# Side-chain swaps in a nanobody against an MpsC domain protein

The starting design was a 126-residue nanobody directed at a mostly helical site on a Na+-translocating membrane potential-generating system MpsC domain-containing protein from Thermoactinomycetaceae.

Target sequence: MPAMSKGACEAKVCELFTKYHKDMVGRGTKHVRTMLSDELLLIEQDGVLTKEEQNILRFDENGRLIKDIRRRLFEAYRNRLEKEIEQVIGGTITFLAFDIQPVNEKIRVIYSVERLG

Starting nanobody: QVQLQESGGGLVQAGGSLRLSCAASGGTSGIKAMAWFRQAPGKAREFAAGIALSSGSTDYEDSVKGRFTISRDNAKNTMYLQMNSLKPEDTAVYYCAAYGIDTDPDDNYPRLTSYWGKGTQVTVSS

Co-folded model of the target and the binder:
Amino acid sequence: MPAMSKGACEAKVCELFTKYHKDMVGRGTKHVRTMLSDELLLIEQDGVLTKEEQNILRFDENGRLIKDIRRRLFEAYRNRLEKEIEQVIGGTITFLAFDIQPVNEKIRVIYSVERLG
Amino acid sequence: QVQLQESGGGLVQAGGSLRLSCAASGGTSGIKAMAWFRQAPGKAREFAAGIALSSGSTDYEDSVKGRFTISRDNAKNTMYLQMNSLKPEDTAVYYCAAYGIDTDPDDNYPRLTSYWGKGTQVTVSS
Repeated sequence: MPAMSKGACEAKVCELFTKYHKDMVGRGTKHVRTMLSDELLLIEQDGVLTKEEQNILRFDENGRLIKDIRRRLFEAYRNRLEKEIEQVIGGTITFLAFDIQPVNEKIRVIYSVERLG
Repeated sequence: QVQLQESGGGLVQAGGSLRLSCAASGGTSGIKAMAWFRQAPGKAREFAAGIALSSGSTDYEDSVKGRFTISRDNAKNTMYLQMNSLKPEDTAVYYCAAYGIDTDPDDNYPRLTSYWGKGTQVTVSS
């Protein structure tokens, strides 16, 4: 049996990020896109801010508080999420970046990928 | 749980001044930002002024810029709103809001949570 297709992996990773965002933040995101290649995994989430975060965005200089909270939140669930991702894609991933753009209400996560089969 | 108590509201003539206070109590060490919102009769609650506590960064709704000044006293856990040159359209219930990182005891996840006072009435007569 061939391994799960690239598109099927991408869809399952989108489901994981949607589930984790809803569980951790209390609401879903507007949209999640996943792009999986032989070397990289990119996840982009739109509409990520809560009402509380939107309220403070006007006076939170350069989104500093929002960025700090979201990085801390991500680190709290990162290990569990990454193991589930590896099970879906049949390989190992290495964390490269967590990028949050509060004004654009966007989070991007980037991993390098080593697939074993 | 953080509790907020507003004071300093009242009746004032147009052109006058008021100073609102918001005293925070109960687990205040996690508060990262505070703000004033207001709700005029028949209107939605709207942002008036806010302050980020670590940086001191502030912002104001355009209609109050130059007339309202938000400040705080860290030693007393109290935020103030100095309102000068008051106009009848400033008539509203003014609410204090605080934003803090609250950690859910069941899963230890940090979240930004908001806390609200019960409001204080400001009435500006012409």

Residues are numbered sequentially along each chain, without an antibody numbering scheme. All structures and binding effects here were computed, and none is an experimental result.

The nanobody's A33, A35, F47 and D59 gathered around target F59, while its D59 and E61 formed salt bridges with target R58. Its CDR3 loop reached across the site, from target D23 and M24 to E52, I56, I69 and Y77.

Each design was compared with the parent sequence, the best so far, and its swaps were carried forward only if predicted binding improved.

## S55G and R111L

With S55G in CDR2 and R111L in CDR3, the design was predicted to bind more weakly. Binder S55 had only grazed the target, but R111 had hydrogen-bonded to the backbone of target D23 and M24. Leucine's side chain cannot make such bonds, a possible cause, although the variant could not be placed reliably.

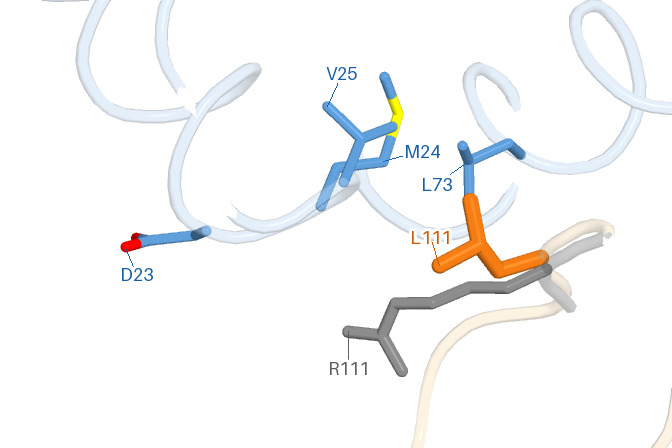
R111L near target D23, M24, V25 and L73, with the old side chain gray, the new one orange and target residues blue. Each close-up shows one of several predicted models, with close polar atoms joined by dashes; the description keeps to bonds found in a majority of the models.

## I51L and Y109H

Swapping in I51L and Y109H left predicted affinity about level. Binder position 51, in CDR2, brushed target F59 either way. In CDR3, histidine kept tyrosine's contact with target Y77 and hydrogen bond to R80, but gave up M24, L73 and A76, suggesting that this wider packing was dispensable.

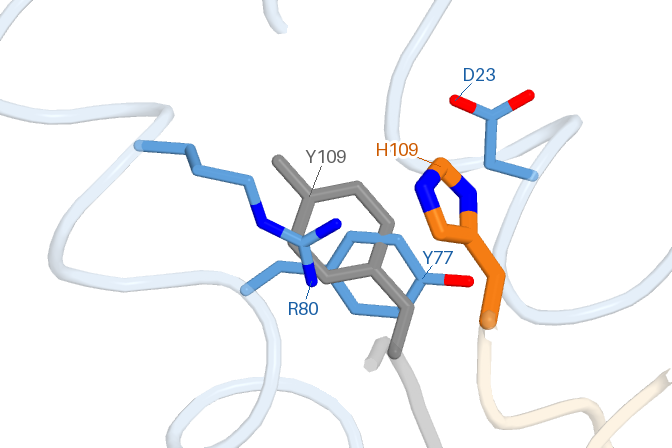
Y109H beside target D23, Y77 and R80, with the old binder overlaid on the new pose.

## D59R and Y109T

The modelled interaction got weaker with D59R and Y109T, and no dependable pose emerged. In CDR2, arginine put a positive charge where aspartate had paired with target R58, which could cause repulsion. Threonine may also have been too short to fill tyrosine's place against target Y77.

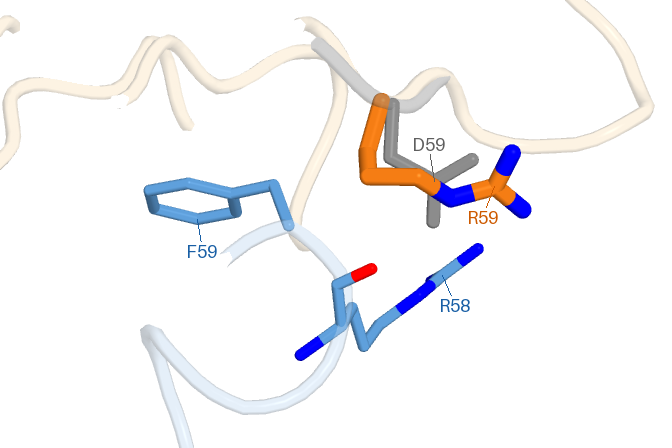
D59R near target R58 and F59, with the variant overlaid on the earlier pose.

## G50F and Y99H

G50F and Y99H together were predicted to diminish binding. Binder G50, in CDR2, lay just beside target F59, perhaps leaving no room for a ring. Binder Y99, in CDR3, had rested on target E52, N55 and I56 and hydrogen-bonded to N55. With the new pose uncertain, either swap could have been responsible.

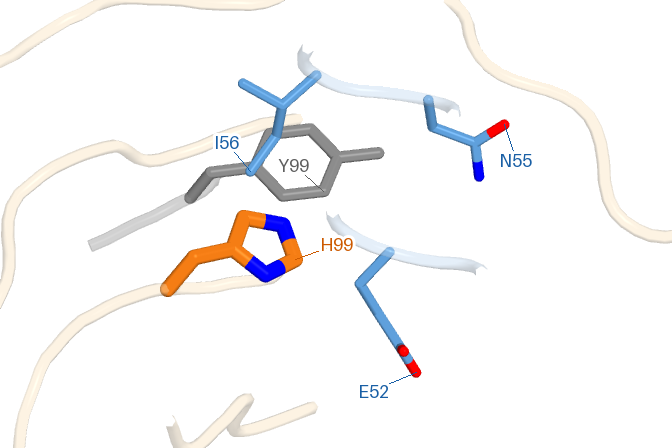
Y99H with target E52, N55 and I56.

## K32P and I101P

Two prolines, K32P in CDR1 and I101P in CDR3, were predicted to be tolerated, with little net change. Binder P32 still lay against target L65, while P101 lost isoleucine's contact with I69. Binder Y99 dropped its hydrogen bond to target N55 but reached F59, and binder R111 reached target V25, so gains may have offset losses.

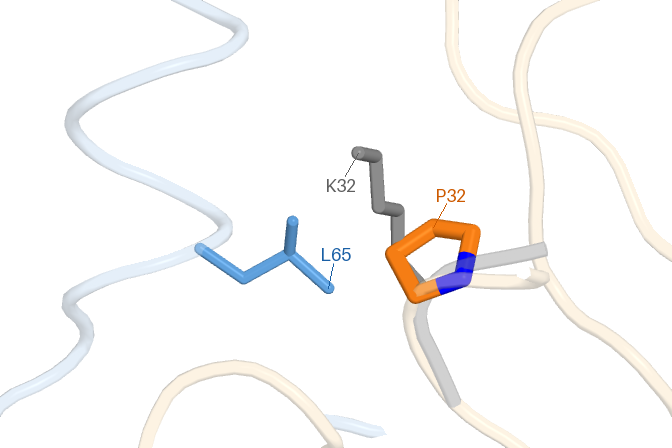
K32P next to target L65.

## R111E, L112N and T113S

Predicted affinity decreased with the CDR3 swaps R111E, L112N and T113S, and the binding mode was unresolved. Binder L112 had nestled among target E52, E53, I56 and I69, where polar asparagine would replace nonpolar packing poorly. Glutamate also lacks arginine's hydrogen-bond donors for the target backbone. Binder T113 had been only marginally involved.

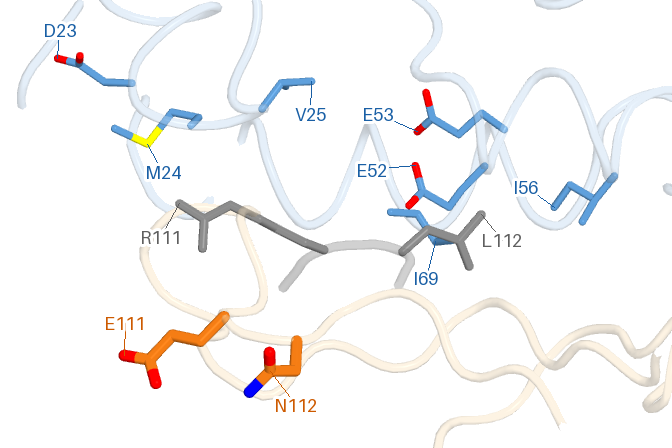
L112N and R111E overlaid on the earlier pose, near target D23, M24, V25, E52, E53, I56 and I69.

## S55T and S114D

The pair S55T and S114D was predicted to be damaging. Binder S114, in CDR3, had hydrogen-bonded to target E52, and aspartate would bring one negative charge up to another. That seemed likelier to matter than a methyl group at peripheral position 55, though there was no trustworthy pose to check.

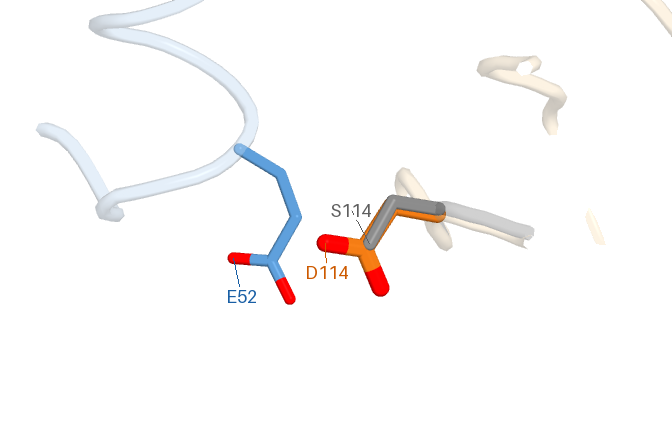
S114D beside target E52.

## R111E and L112K

A design carrying R111E and L112K was predicted to bind more weakly, and its placement was unclear. Lysine might seem suited to target E52 and E53, but leucine had also covered nonpolar I56 and I69. Burying a charge there may have been costly, as may removing binder R111's hydrogen bonds.

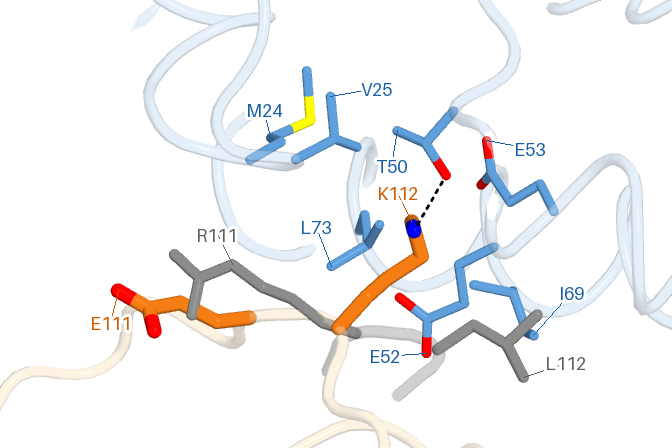
L112K and R111E among target M24, V25, T50, E52, E53, I69 and L73.

## D107G and N108R

D107G and N108R, both in CDR3, were predicted to boost binding. Neither position touched the target consistently before or after, and binder Y109 lost its hydrogen bond to target R80, so the contacts did not explain the gain. Altered loop shape or charge may have contributed. This design became the parent sequence.

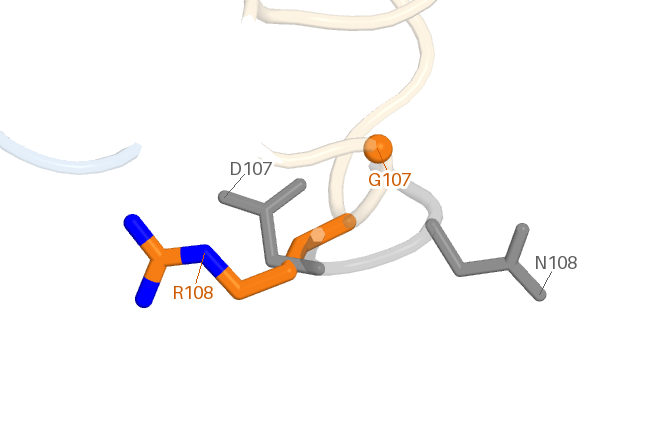
N108R and D107G, with no target residue close enough to draw.

## Y99M and P110R

With Y99M and P110R in CDR3, the modelled interaction got weaker. Methionine packed against target E52, E53 and I56 but lost tyrosine's hydrogen bond to N55. Binder R110 gained a backbone hydrogen bond to target Y77 while surrendering proline's contact with L73. That lost packing, or a floppier loop, may have outweighed the new bond.

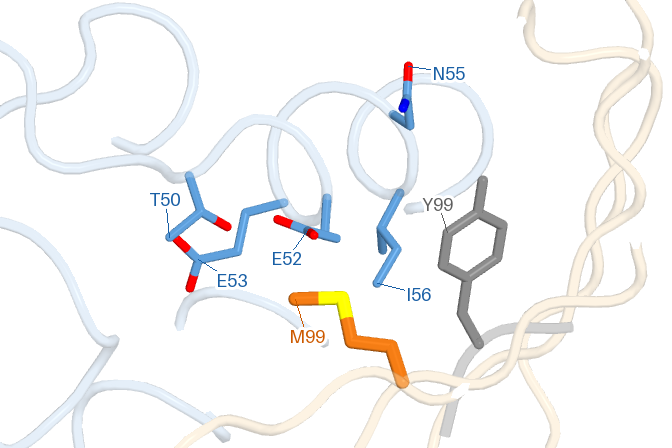
Y99M with target T50, E52, E53, N55 and I56.

## G50Y and T58S

Predicted affinity decreased sharply with the CDR2 swaps G50Y and T58S, and no convincing pose was found. Both binder positions had skimmed target F59. Serine removes only a methyl group, whereas tyrosine adds a whole ring, making crowding at position 50 the more plausible explanation.

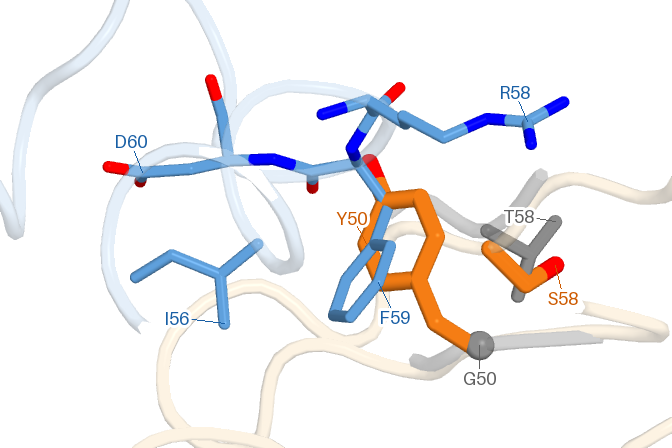
G50Y and T58S overlaid on the earlier pose, near target I56, R58, F59 and D60.

## G50R, D59N and L112F

Combining G50R, D59N and L112F was predicted to be severely damaging and left the pose in doubt. Arginine added bulk beside target F59, asparagine removed a charge that had paired with target R58, and phenylalanine may have overfilled leucine's space near target I56 and I69. Their shares could not be separated.

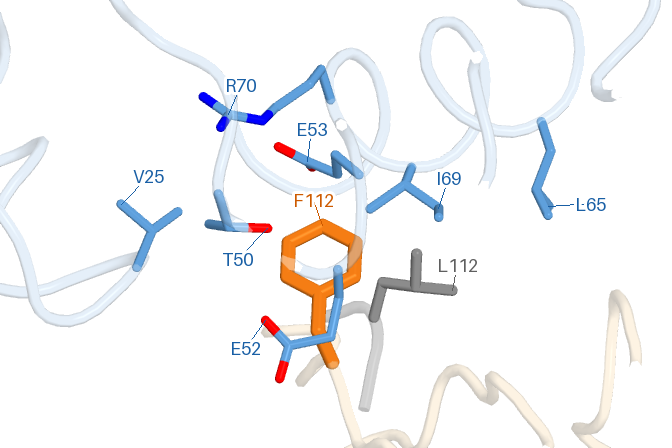
L112F overlaid on the earlier pose, among target V25, T50, E52, E53, L65, I69 and R70.

## G50F, S57V and Y109V

With G50F, S57V and Y109V, the nanobody was predicted to bind much more weakly, in no well-defined position. Besides possible crowding at binder position 50, valine at 57 removed a hydroxyl where serine had hydrogen-bonded to the backbone of target F59. Valine at 109, short and branched like threonine, may have reached target Y77 poorly.

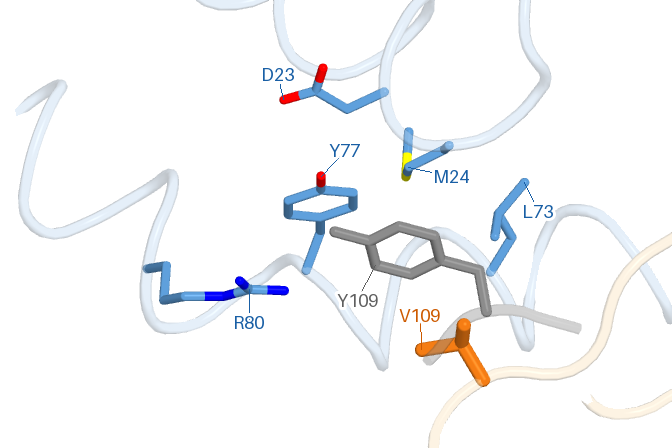
Y109V overlaid on the earlier pose, near target D23, M24, L73, Y77 and R80.

## I51V, A52T and Y109L

The modelled interaction got stronger with I51V, A52T and Y109L. In CDR2, V51 still only brushed target F59, while T52 kept alanine's contact with F59 and added L65, perhaps filling a small gap. Binder L109 lay against target Y77 and R80, leaving M24 and L73. Binder D59 lost its salt bridge to target R58, so that pairing appeared nonessential. All three swaps entered the parent sequence.

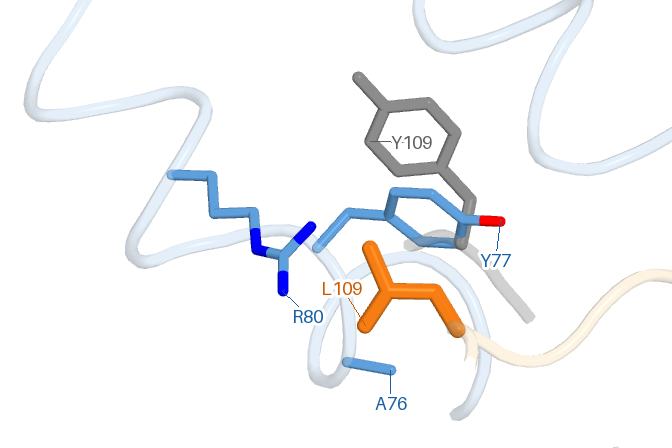
Y109L beside target A76, Y77 and R80, with the old binder overlaid on the new pose.

## K32Q, T103P and P105E

K32Q, T103P and P105E made little difference to predicted binding. Binder K32 had packed against target L65 and I69, with its positive charge near R72. Glutamine kept the packing and hydrogen-bonded to R72. Possibly offsetting this, binder I101 lost contact with R72, and binder R108 approached the like-charged target R80. CDR3 positions 103 and 105 made no lasting contact.

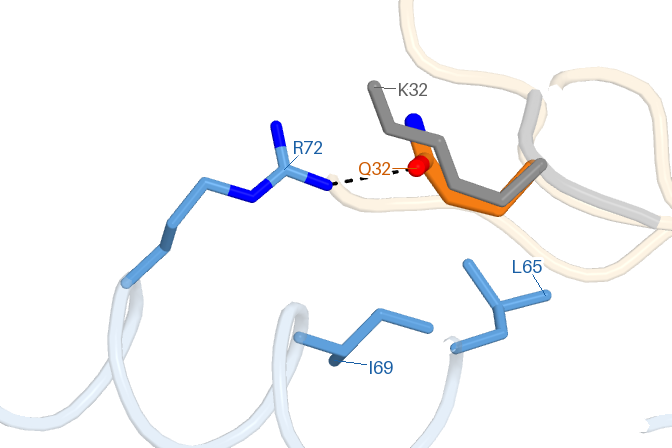
K32Q with target L65, I69 and R72.

## K32Q and G100A

Pairing K32Q with G100A was predicted to be advantageous. Glutamine again replaced a like-charge encounter with a hydrogen bond to target R72, and binder Y99 regained its bond to target N55, although some packing was lost elsewhere. Binder A100 had no consistent target contact but may have stiffened CDR3. Neither swap was tested alone, and both joined the parent sequence.

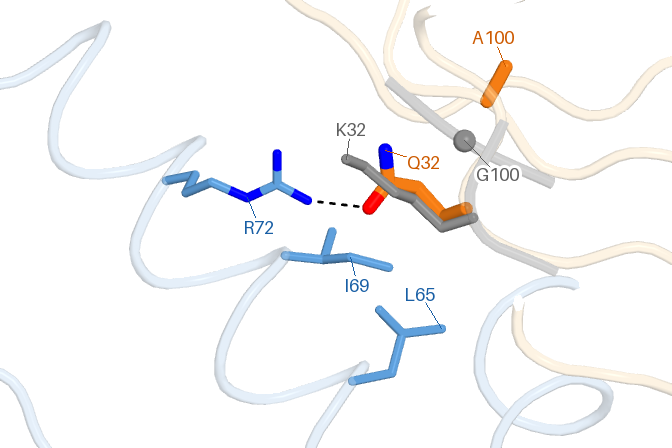
K32Q and G100A near target L65, I69 and R72.

## T103P and P105E

On the updated parent sequence, T103P and P105E left the modelled interaction essentially unchanged. Neither the old nor the new residues held a target contact, which probably explained the small effect.

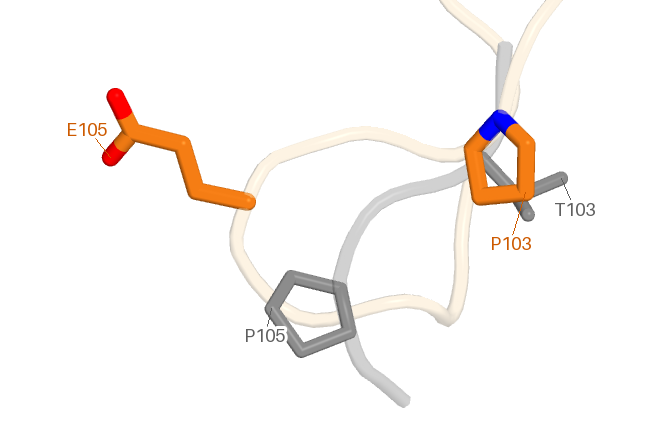
T103P and P105E, with no target residue near enough to show.

## The best design and what the target favors

The best design carried K32Q, I51V, A52T, G100A, D107G, N108R and Y109L. It was predicted to bind far more tightly than the start, with moderate confidence in the modelled interface.

Best design: QVQLQESGGGLVQAGGSLRLSCAASGGTSGIQAMAWFRQAPGKAREFAAGVTLSSGSTDYEDSVKGRFTISRDNAKNTMYLQMNSLKPEDTAVYYCAAYAIDTDPDGRLPRLTSYWGKGTQVTVSS

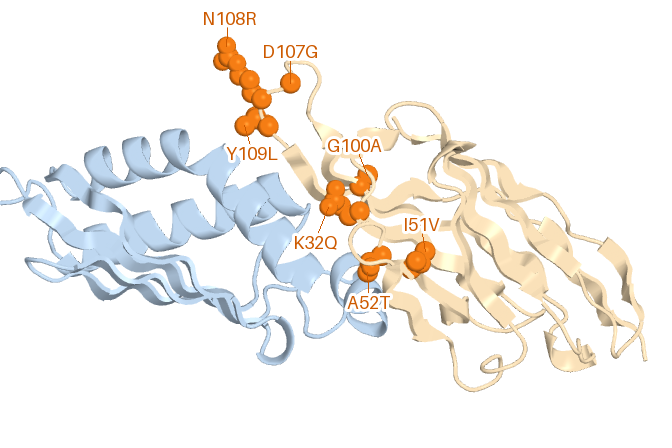
The whole final complex, with the target pale blue, the binder pale orange and side chains changed from the start as orange spheres.

Because swaps came in groups, single-position preferences remain inferences. The predictions favor a close fit around target F59, built from binder A33, A35, F47 and T52, with glycine at 50 and S57 hydrogen-bonding to the target backbone. Binder E61 supplies a negative partner for target R58, and neutral, polar Q32 suits target R72.

In CDR3, they favor keeping Y99 against target E52, N55 and I56, P110 against L73, R111 beside D23 and M24, L112 against E53 and I69, and S114's hydroxyl at E52. Leucine, tyrosine or histidine at binder position 109 can cover target Y77.

The predictions argue against bulk at binder position 50, positive charge at 59, negative charge at 114, short branched residues at 109, and replacing R111 or L112.